Fitting a nanobody to 7,8-dihydroneopterin aldolase

A protein surface that mixes charged side chains, hydrophobic patches and exposed backbone poses an awkward chemical problem. A binder has to cover the greasy parts while replacing the hydrogen bonds that polar groups lose when water is displaced. The site considered here was such a surface, formed by helices and loops of the bacterial folate-pathway enzyme 7,8-dihydroneopterin aldolase.

Target sequence: MSRDVIRMTNMSFYGHHGVDDSERELGGRFSLDVELYCDLRAAGRSDSLHDTVDYKAVYELVRQVEAGCNYKLLEALVHDVAQAVLSRFVVDAVTVRARKQSVPLGGLIDHTEIEIHRTRSDLET

Starting nanobody: EVQLVESGGGLVQPGRSLTLSCAASGFTLRWAAMGWYRQAPGKQRELVAAIEVFDPTYADSVKGRFTISRDNAKNSIYLQMNSLRPEDTALYYCARWRGSGENLRATYWGQGTQVTVSS

In silico complex, binder last:
């Protein structure tokens, strides 16, 4: 497994996700990180986009997954993002994090964050 | 193992319709980038329609006549072909893509299904 990583950090979205109906109706701010684990040596030697993962395409895929469904749980959102990334791109593994800013916990916190790690063997068939 | 199986081809008169289907196995189609290609005798294979997650694209020659769609429950994609013309006669292939931009590559192909449009 490669130790190299491409990180796309703090991709911000206004999404309609949450357990409560009103939370989904009103929406809220969410942010996502995606980390792609793949061997970057070929791209480092060639200086060619042909030998790496197109970060613009990864961003657009994440946007489409986030926009395509109103999730009750961030776990489901990050699950689908990971499945989409592994299905579309040739990478060894992906880490996906989702953060939710305004969580109604009755107290003050900065955010709630869910993180998952998936490999190619975790692709659903 | 990944397999793509096309069906629905046949002989049809000009102006009529056909629906092609592509059944996928060995992977979940929901998040895959998929496309329909065609190859007429003596011609190079050309892209007809593609679908990523939600946004379909079409060759200019088929816009307004053909519609690509995805059914995740059946793990299949479809090509609805309306107002067929003799120049649509070709062997039609389903393909799965991986990568993006300059690295986007069709990685798996089906066997093809023949569409013949003639009087």
């Amino acid at each position: 497994m490669s130790r190299d990583v491409i990180r796309m950090t703090n991709m911000s979205f206004y999404g309609h996700h949450g357990v409560d109906d009103s939370e989904r109706e009103l929406g809220g701010r969410f942010s996502l990180d995606v980390e792609l684990y793949c061997d970057l040596r070929a791209a480092g030697r060639s200086d060619s986009l042909h030998d790496t993962v197109d970060y613009k395409a990864v961003y657009e895929l994440v946007r489409q997954v986030e926009a395509g469904c109103n999730y009750k749980l961030l776990e489901a959102l990050v699950h689908d993002v990971a499945q989409a990334v592994l299905s579309r791109f040739v990478v060894d593994a992906v880490t996906v994090r989702a953060r939710k800013q305004s969580v109604p916990l009755g107290g003050l916190i900065d955010h709630t964050e869910i993180e998952i790690h998936r490999t190619r063997s975790d692709l659903e068939t | 193992e990944v397999q793509l199986v096309e069906s629905g081809g046949g002989l049809v008169q000009p102006g009529r319709s056909l629906t092609l289907s592509c059944a996928a196995s060995g992977f979940t189609l929901r998040w895959a980038a998929m496309g329909w290609y065609r190859q007429a005798p003596g011609k190079q294979r050309e892209l007809v329609a593609a679908i990523e997650v939600f946004d379909p694209t079409y060759a200019d020659s088929v816009k307004g006549r053909f519609t690509i769609s995805r059914d995740n429950a059946k793990n299949s994609i479809y090509l609805q072909m309306n107002s067929l013309r003799p120049e649509d006669t070709a062997l039609y292939y389903c393909a799965r893509w991986r990568g993006s931009g300059e690295n986007l590559r069709a990685t798996y192909w089906g066997q093809g299904t023949q569409v013949t449009v003639s009087s």

Every structure and effect on binding came from a predictive model's assessment of the interface, with nothing measured. Numbering is sequential along each chain and follows no antibody scheme. Each mutant was made from, and compared with, the template, meaning the best design so far. Residues belong to the nanobody unless identified as the target's.

The first mutant carried R98M in CDR3, where the arginine hydrogen-bonded to the backbone of target L86, S87 and F89. The edit was computed to be neutral and was not kept. Methionine only grazed target S87, suggesting that those bonds brought little net benefit in this setting.

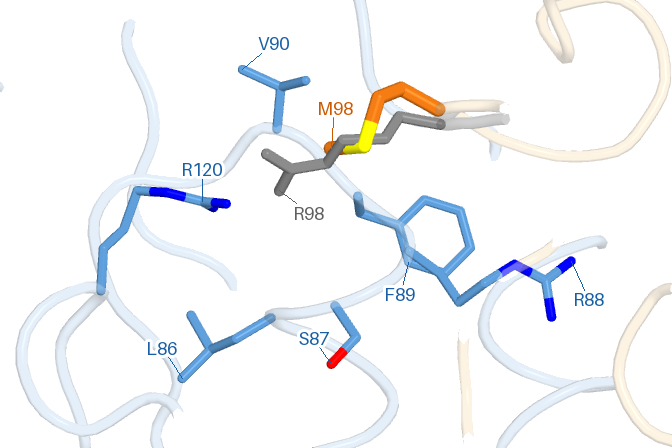
R98M is shown near target L86 to V90, with the old side chain gray, the new one orange and target residues blue. These views use one predicted model apiece and draw its polar contacts as dashes; the description keeps to bonds found in a majority of the models.

V53L lengthened a CDR2 side chain that rested against target Q64. Predicted binding was essentially unchanged, and valine stayed. Leucine reached target L61 as well as Q64, so there seemed to be room for extra bulk but little reward for it.

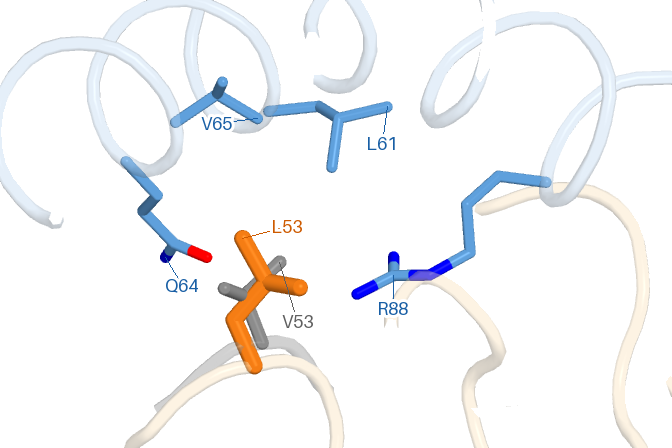
V53L is shown with target L61, Q64, V65 and R88.

W31S+R98E changed two loops. W31 in CDR1 lay against target V65, D80, Q83 and A84, with a backbone hydrogen bond to target R88, while R98 bonded to the target backbone. The pair was computed to be unfavorable, and the nanobody could not be placed reliably. Either losing the large ring or setting a negative charge near backbone carbonyls could have been responsible.

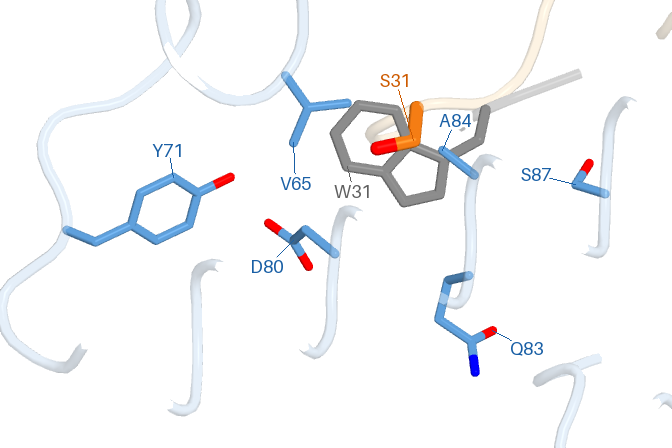
W31S is shown with target V65, D80, Q83 and A84.

G26Y+W31D replaced the same tryptophan along with a CDR1 glycine that brushed target T125. The computed effect was unfavorable. No dependable pose emerged. Aspartate may have been repelled by target D80, although the tyrosine's contribution could not be separated.

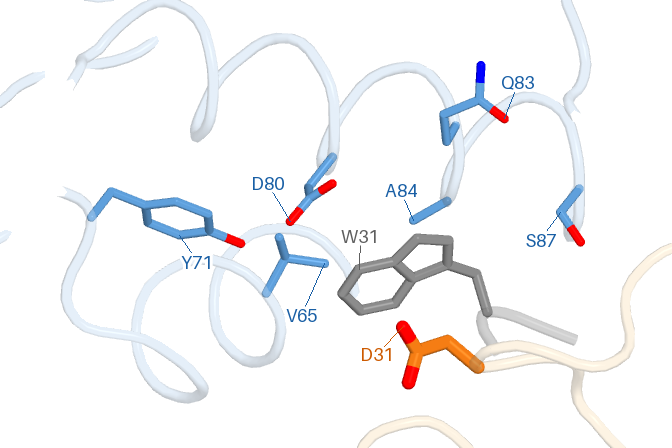
W31D is overlaid on the template's pose near target V65, D80, Q83 and A84.

A33T altered a CDR1 alanine that sat against target R88. This edit was computed to be unfavorable and left the binding geometry uncertain. A branched, more polar side chain may have fitted poorly where a methyl group had sufficed.

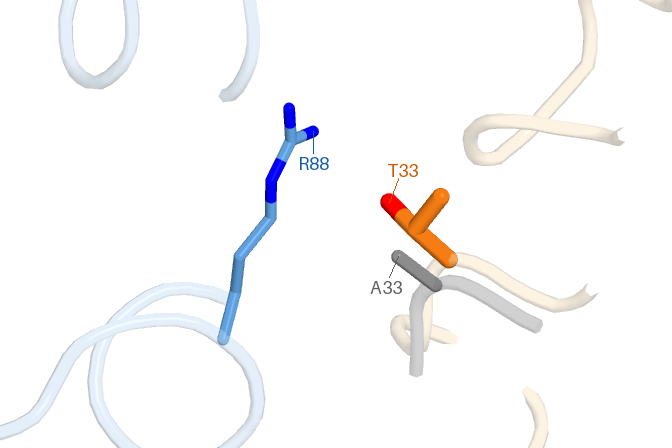
A33T is shown beside target R88.

In R30Y+S100Y, tyrosines replaced a CDR1 arginine that formed a salt bridge with target D80 and a CDR3 serine touching target F89. Together they were computed to be unfavorable. With no trustworthy pose to inspect, loss of the charge pair was a plausible cause, as was crowding at position 100.

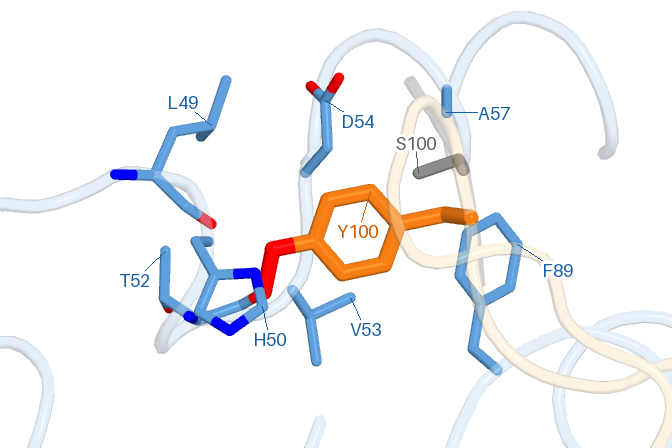
S100Y is shown with target L49, H50, T52 and F89.

T28S+F54Q changed a CDR1 threonine hydrogen-bonded to the backbone of target E124 and T125, and a CDR2 phenylalanine lying on target Q64 and G68. The computed result was neutral, leaving the template in place. Both new residues made only glancing contacts, which suggested that neither original side chain was indispensable.

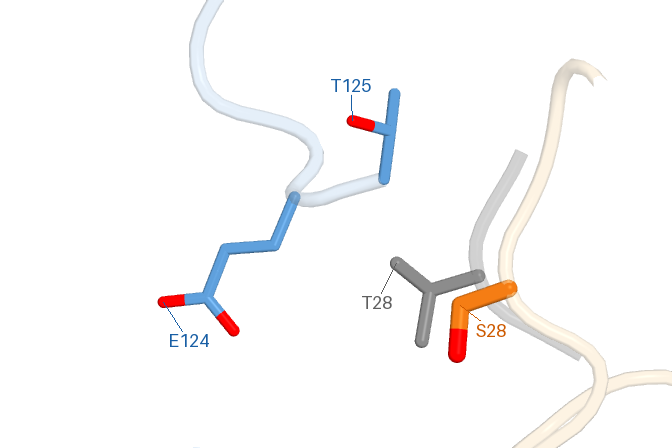
T28S is shown beside target E124 and T125.

G99A+S100T edited adjacent CDR3 residues: G99 shared a backbone-to-backbone hydrogen bond with target R88, and S100 touched target F89. The pair was computed to be neutral and was set aside. A99 kept the bond and reached target F89, while T100 skimmed target H50 and T52. G101 gained a backbone bond to target T52 and E102 met target L49, but N103 lost contacts with target H50. Gains and losses along the loop may have cancelled.

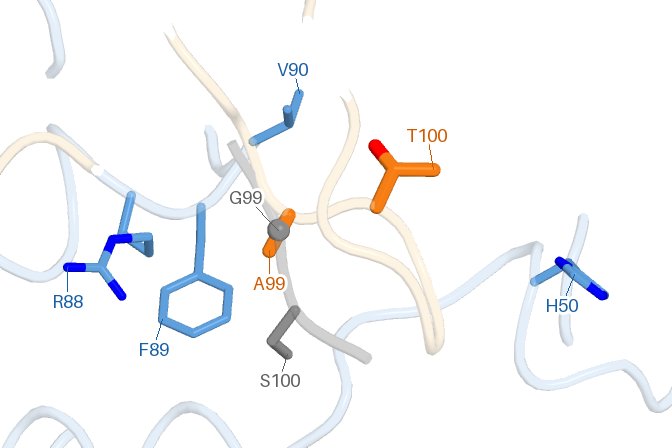
G99A+S100T is shown near target H50, R88, F89 and V90, with the old binder overlaid on the new pose.

T28S+E102P changed the threonine bonded to target E124 and T125 and a CDR3 glutamate that scarcely reached target L49 and H50. This mutant was computed to be favorable and became the template. S28 made a backbone-to-backbone bond with target E124, and P102 settled against target L49 and H50, with a backbone hydrogen bond to the latter. R98 gained packing against target R88, while W31 lost its bond to that residue and S100 left target F89. Proline may have steadied the loop while supplying a nonpolar surface, but this comparison could not divide the credit.

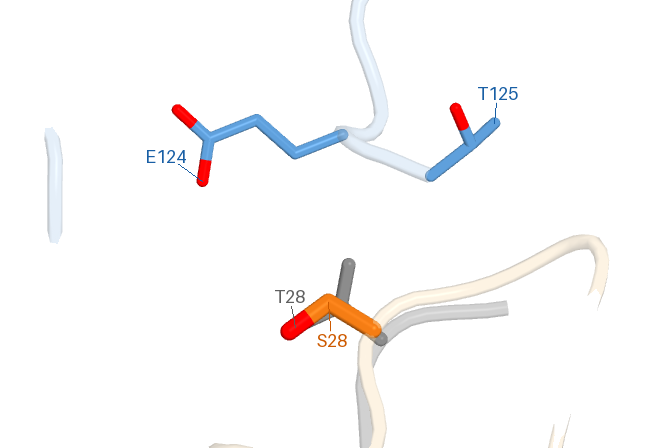
T28S is shown with target E124 and T125.

R30N put a shorter, uncharged side chain in place of the arginine paired with target D80. It was computed to be strongly unfavorable, and no reliable pose remained. Because the edit stood alone, it pointed to that salt bridge as an important anchor.

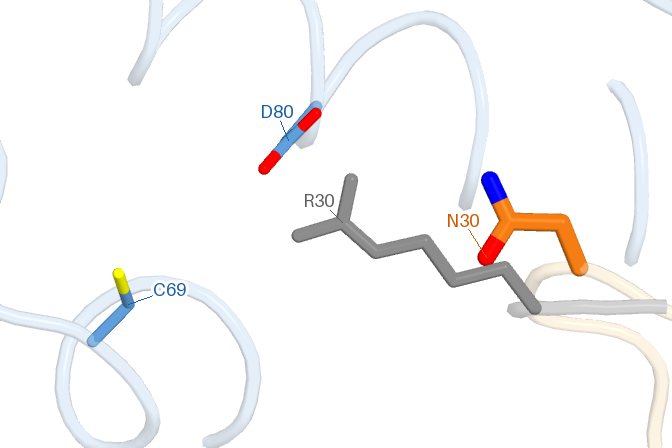
R30N is shown with target C69 and D80.

S28T restored threonine where serine's backbone bonded to target E124. The reversal was computed to be unfavorable, so serine stayed. Threonine again bonded to the backbone of target E124 and T125, so the contacts did not explain the loss. The comparison did isolate a predicted preference for serine with P102 present.

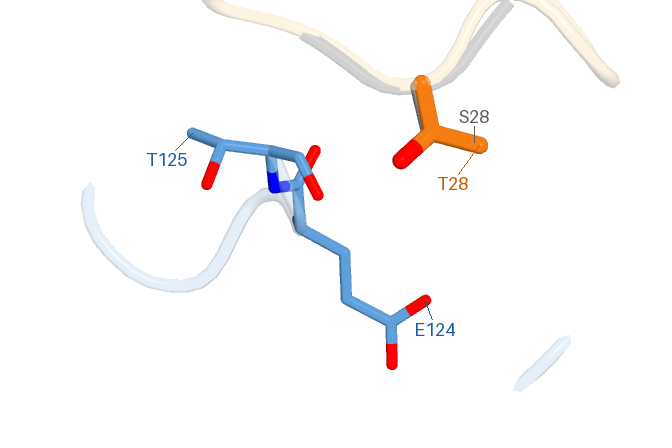
S28T is shown beside target E124 and T125.

R98M was tried on this template, where the arginine bonded to the backbone of target S87 and leaned on target R88 and V90. Here the edit was computed to be favorable, and it was carried forward. Methionine lay against target R88, F89 and V90, plausibly suiting their hydrocarbon surfaces. Its earlier neutrality suggested that the benefit depended on the setting created by T28S+E102P.

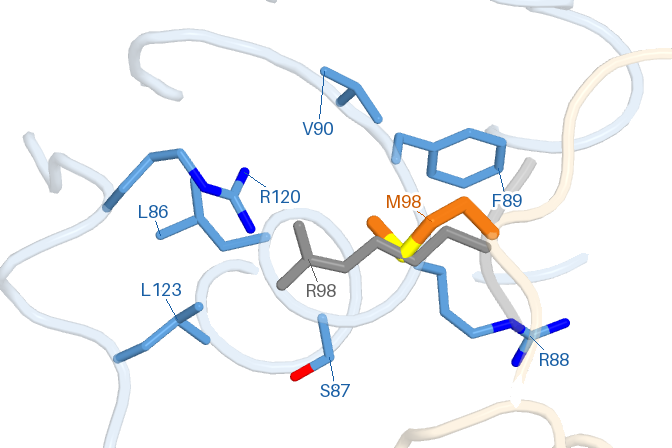
R98M is shown with target S87, R88, F89 and V90.

W31F put a smaller aromatic ring where tryptophan covered target V65, D80, Q83 and A84. The computed effect was unfavorable. Phenylalanine touched the same residues, so the contacts alone gave no explanation, though the broader indole may have filled the patch better.

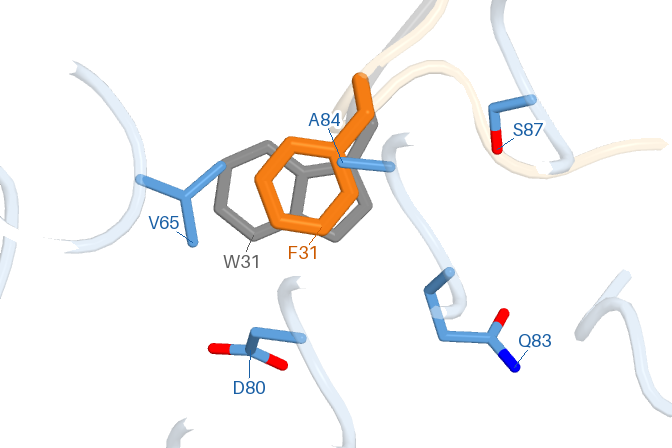
W31F is shown with target V65, D80, Q83 and A84.

G99A+A106V changed the glycine bonded to the backbone of target R88 and a CDR3 alanine with no persistent target contact. The pair was computed to be favorable, and both edits entered the template. A99 retained the bond and added packing against target F89, while V106 still made no lasting contact. The new methyl at 99 offered one explanation, but valine might have helped indirectly by shaping the loop.

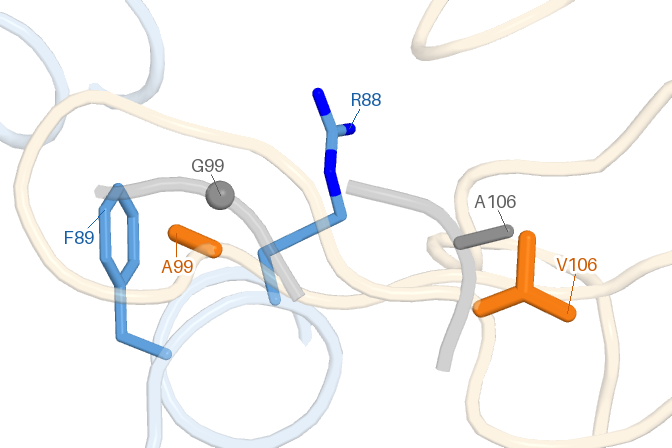
G99A+A106V is shown with target R88 and F89.

W31F+F54W exchanged the aromatic residues at position 31, on the patch around target V65 and A84, and position 54, now resting on target G68. The exchange was computed to be unfavorable. F31 lost target V65, while W54 bonded to the backbone of target Q64 and touched target V65, G68 and C69. S28 and V53 also gained contacts, with target T125 and V65 respectively. These additions apparently did not make up for the smaller ring at 31.

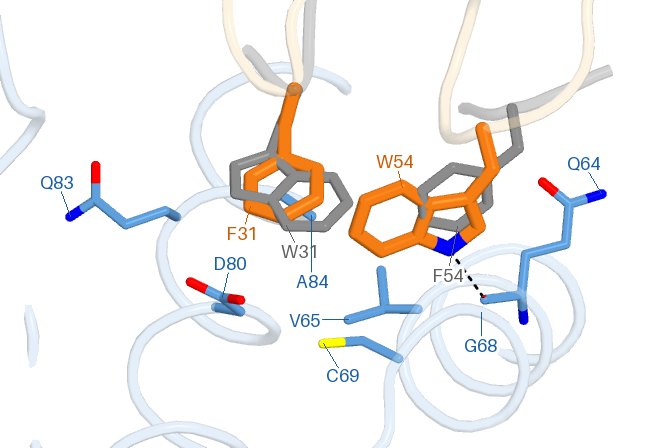
W31F+F54W is shown with target Q64, V65, G68, C69, D80, Q83 and A84.

A33L+F54W enlarged the residues touching target R88 and G68, respectively. This combination was computed to be unfavorable. W54 kept target G68 and bonded to the backbone of target Q64. L33 still touched target R88, but E52 in CDR2 lost its backbone hydrogen bond to that arginine. Taken with A33T, this suggested limited room at 33, although leucine was not tested alone.

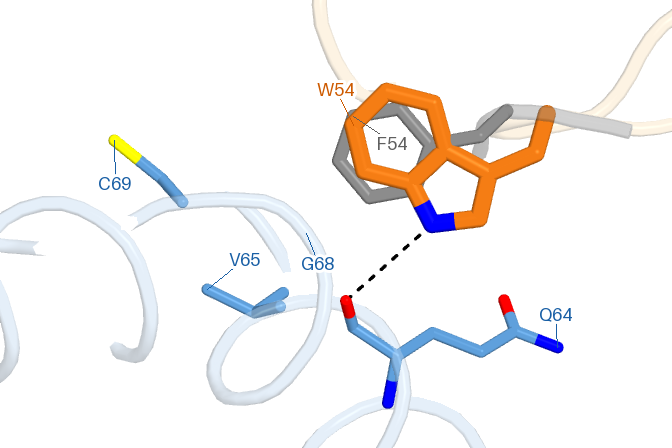
F54W is shown with target Q64, V65, G68 and C69.

W31F+D55T replaced the tryptophan on target V65, D80, Q83 and A84, together with a CDR2 aspartate lacking any consistent target contact. The computed outcome was unfavorable. F31 kept those neighbors and added a backbone bond to target R88, while T55 found no stable partner. The smaller ring was the likelier cause, given its effect alone.

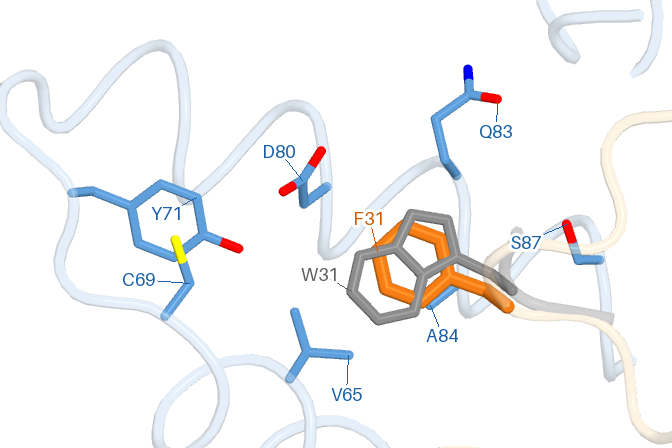
W31F is shown among target V65, D80, Q83, A84 and S87.

The best design overall carried T28S+R98M+G99A+E102P+A106V. Its binding was computed to be far more favorable than that of the starting nanobody, although confidence in its predicted interface was only moderate.

Final nanobody: EVQLVESGGGLVQPGRSLTLSCAASGFSLRWAAMGWYRQAPGKQRELVAAIEVFDPTYADSVKGRFTISRDNAKNSIYLQMNSLRPEDTALYYCARWMASGPNLRVTYWGQGTQVTVSS

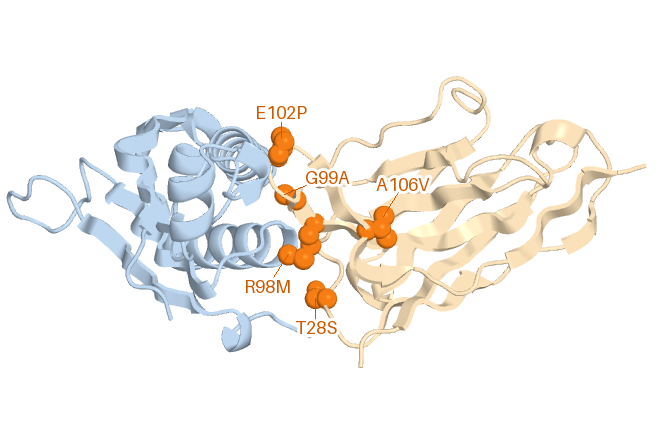
The whole final complex is shown with the target pale blue, the binder pale orange and side chains that differ from the start as orange spheres.

For this target, the predictions favored an arginine at binder position 30 to pair with target D80, and a tryptophan at 31 to cover target V65, D80, Q83 and A84. Target R88 was met by a small alanine at 33 and a salt bridge from E52, while R96 bonded to the backbone of target S87, though E52 and R96 were never varied. In CDR3, the favored combination was largely nonpolar: methionine at 98 and alanine at 99 around target F89, proline at 102 against target L49 and H50, and an accompanying valine at 106. Serine was preferred at 28 in the presence of that proline, whereas 53 and 54 tolerated some change without evident gain. The predictions argued against removing the arginine at 30, shrinking the ring at 31 or enlarging 33, and extra contacts alone were no assurance of better predicted binding.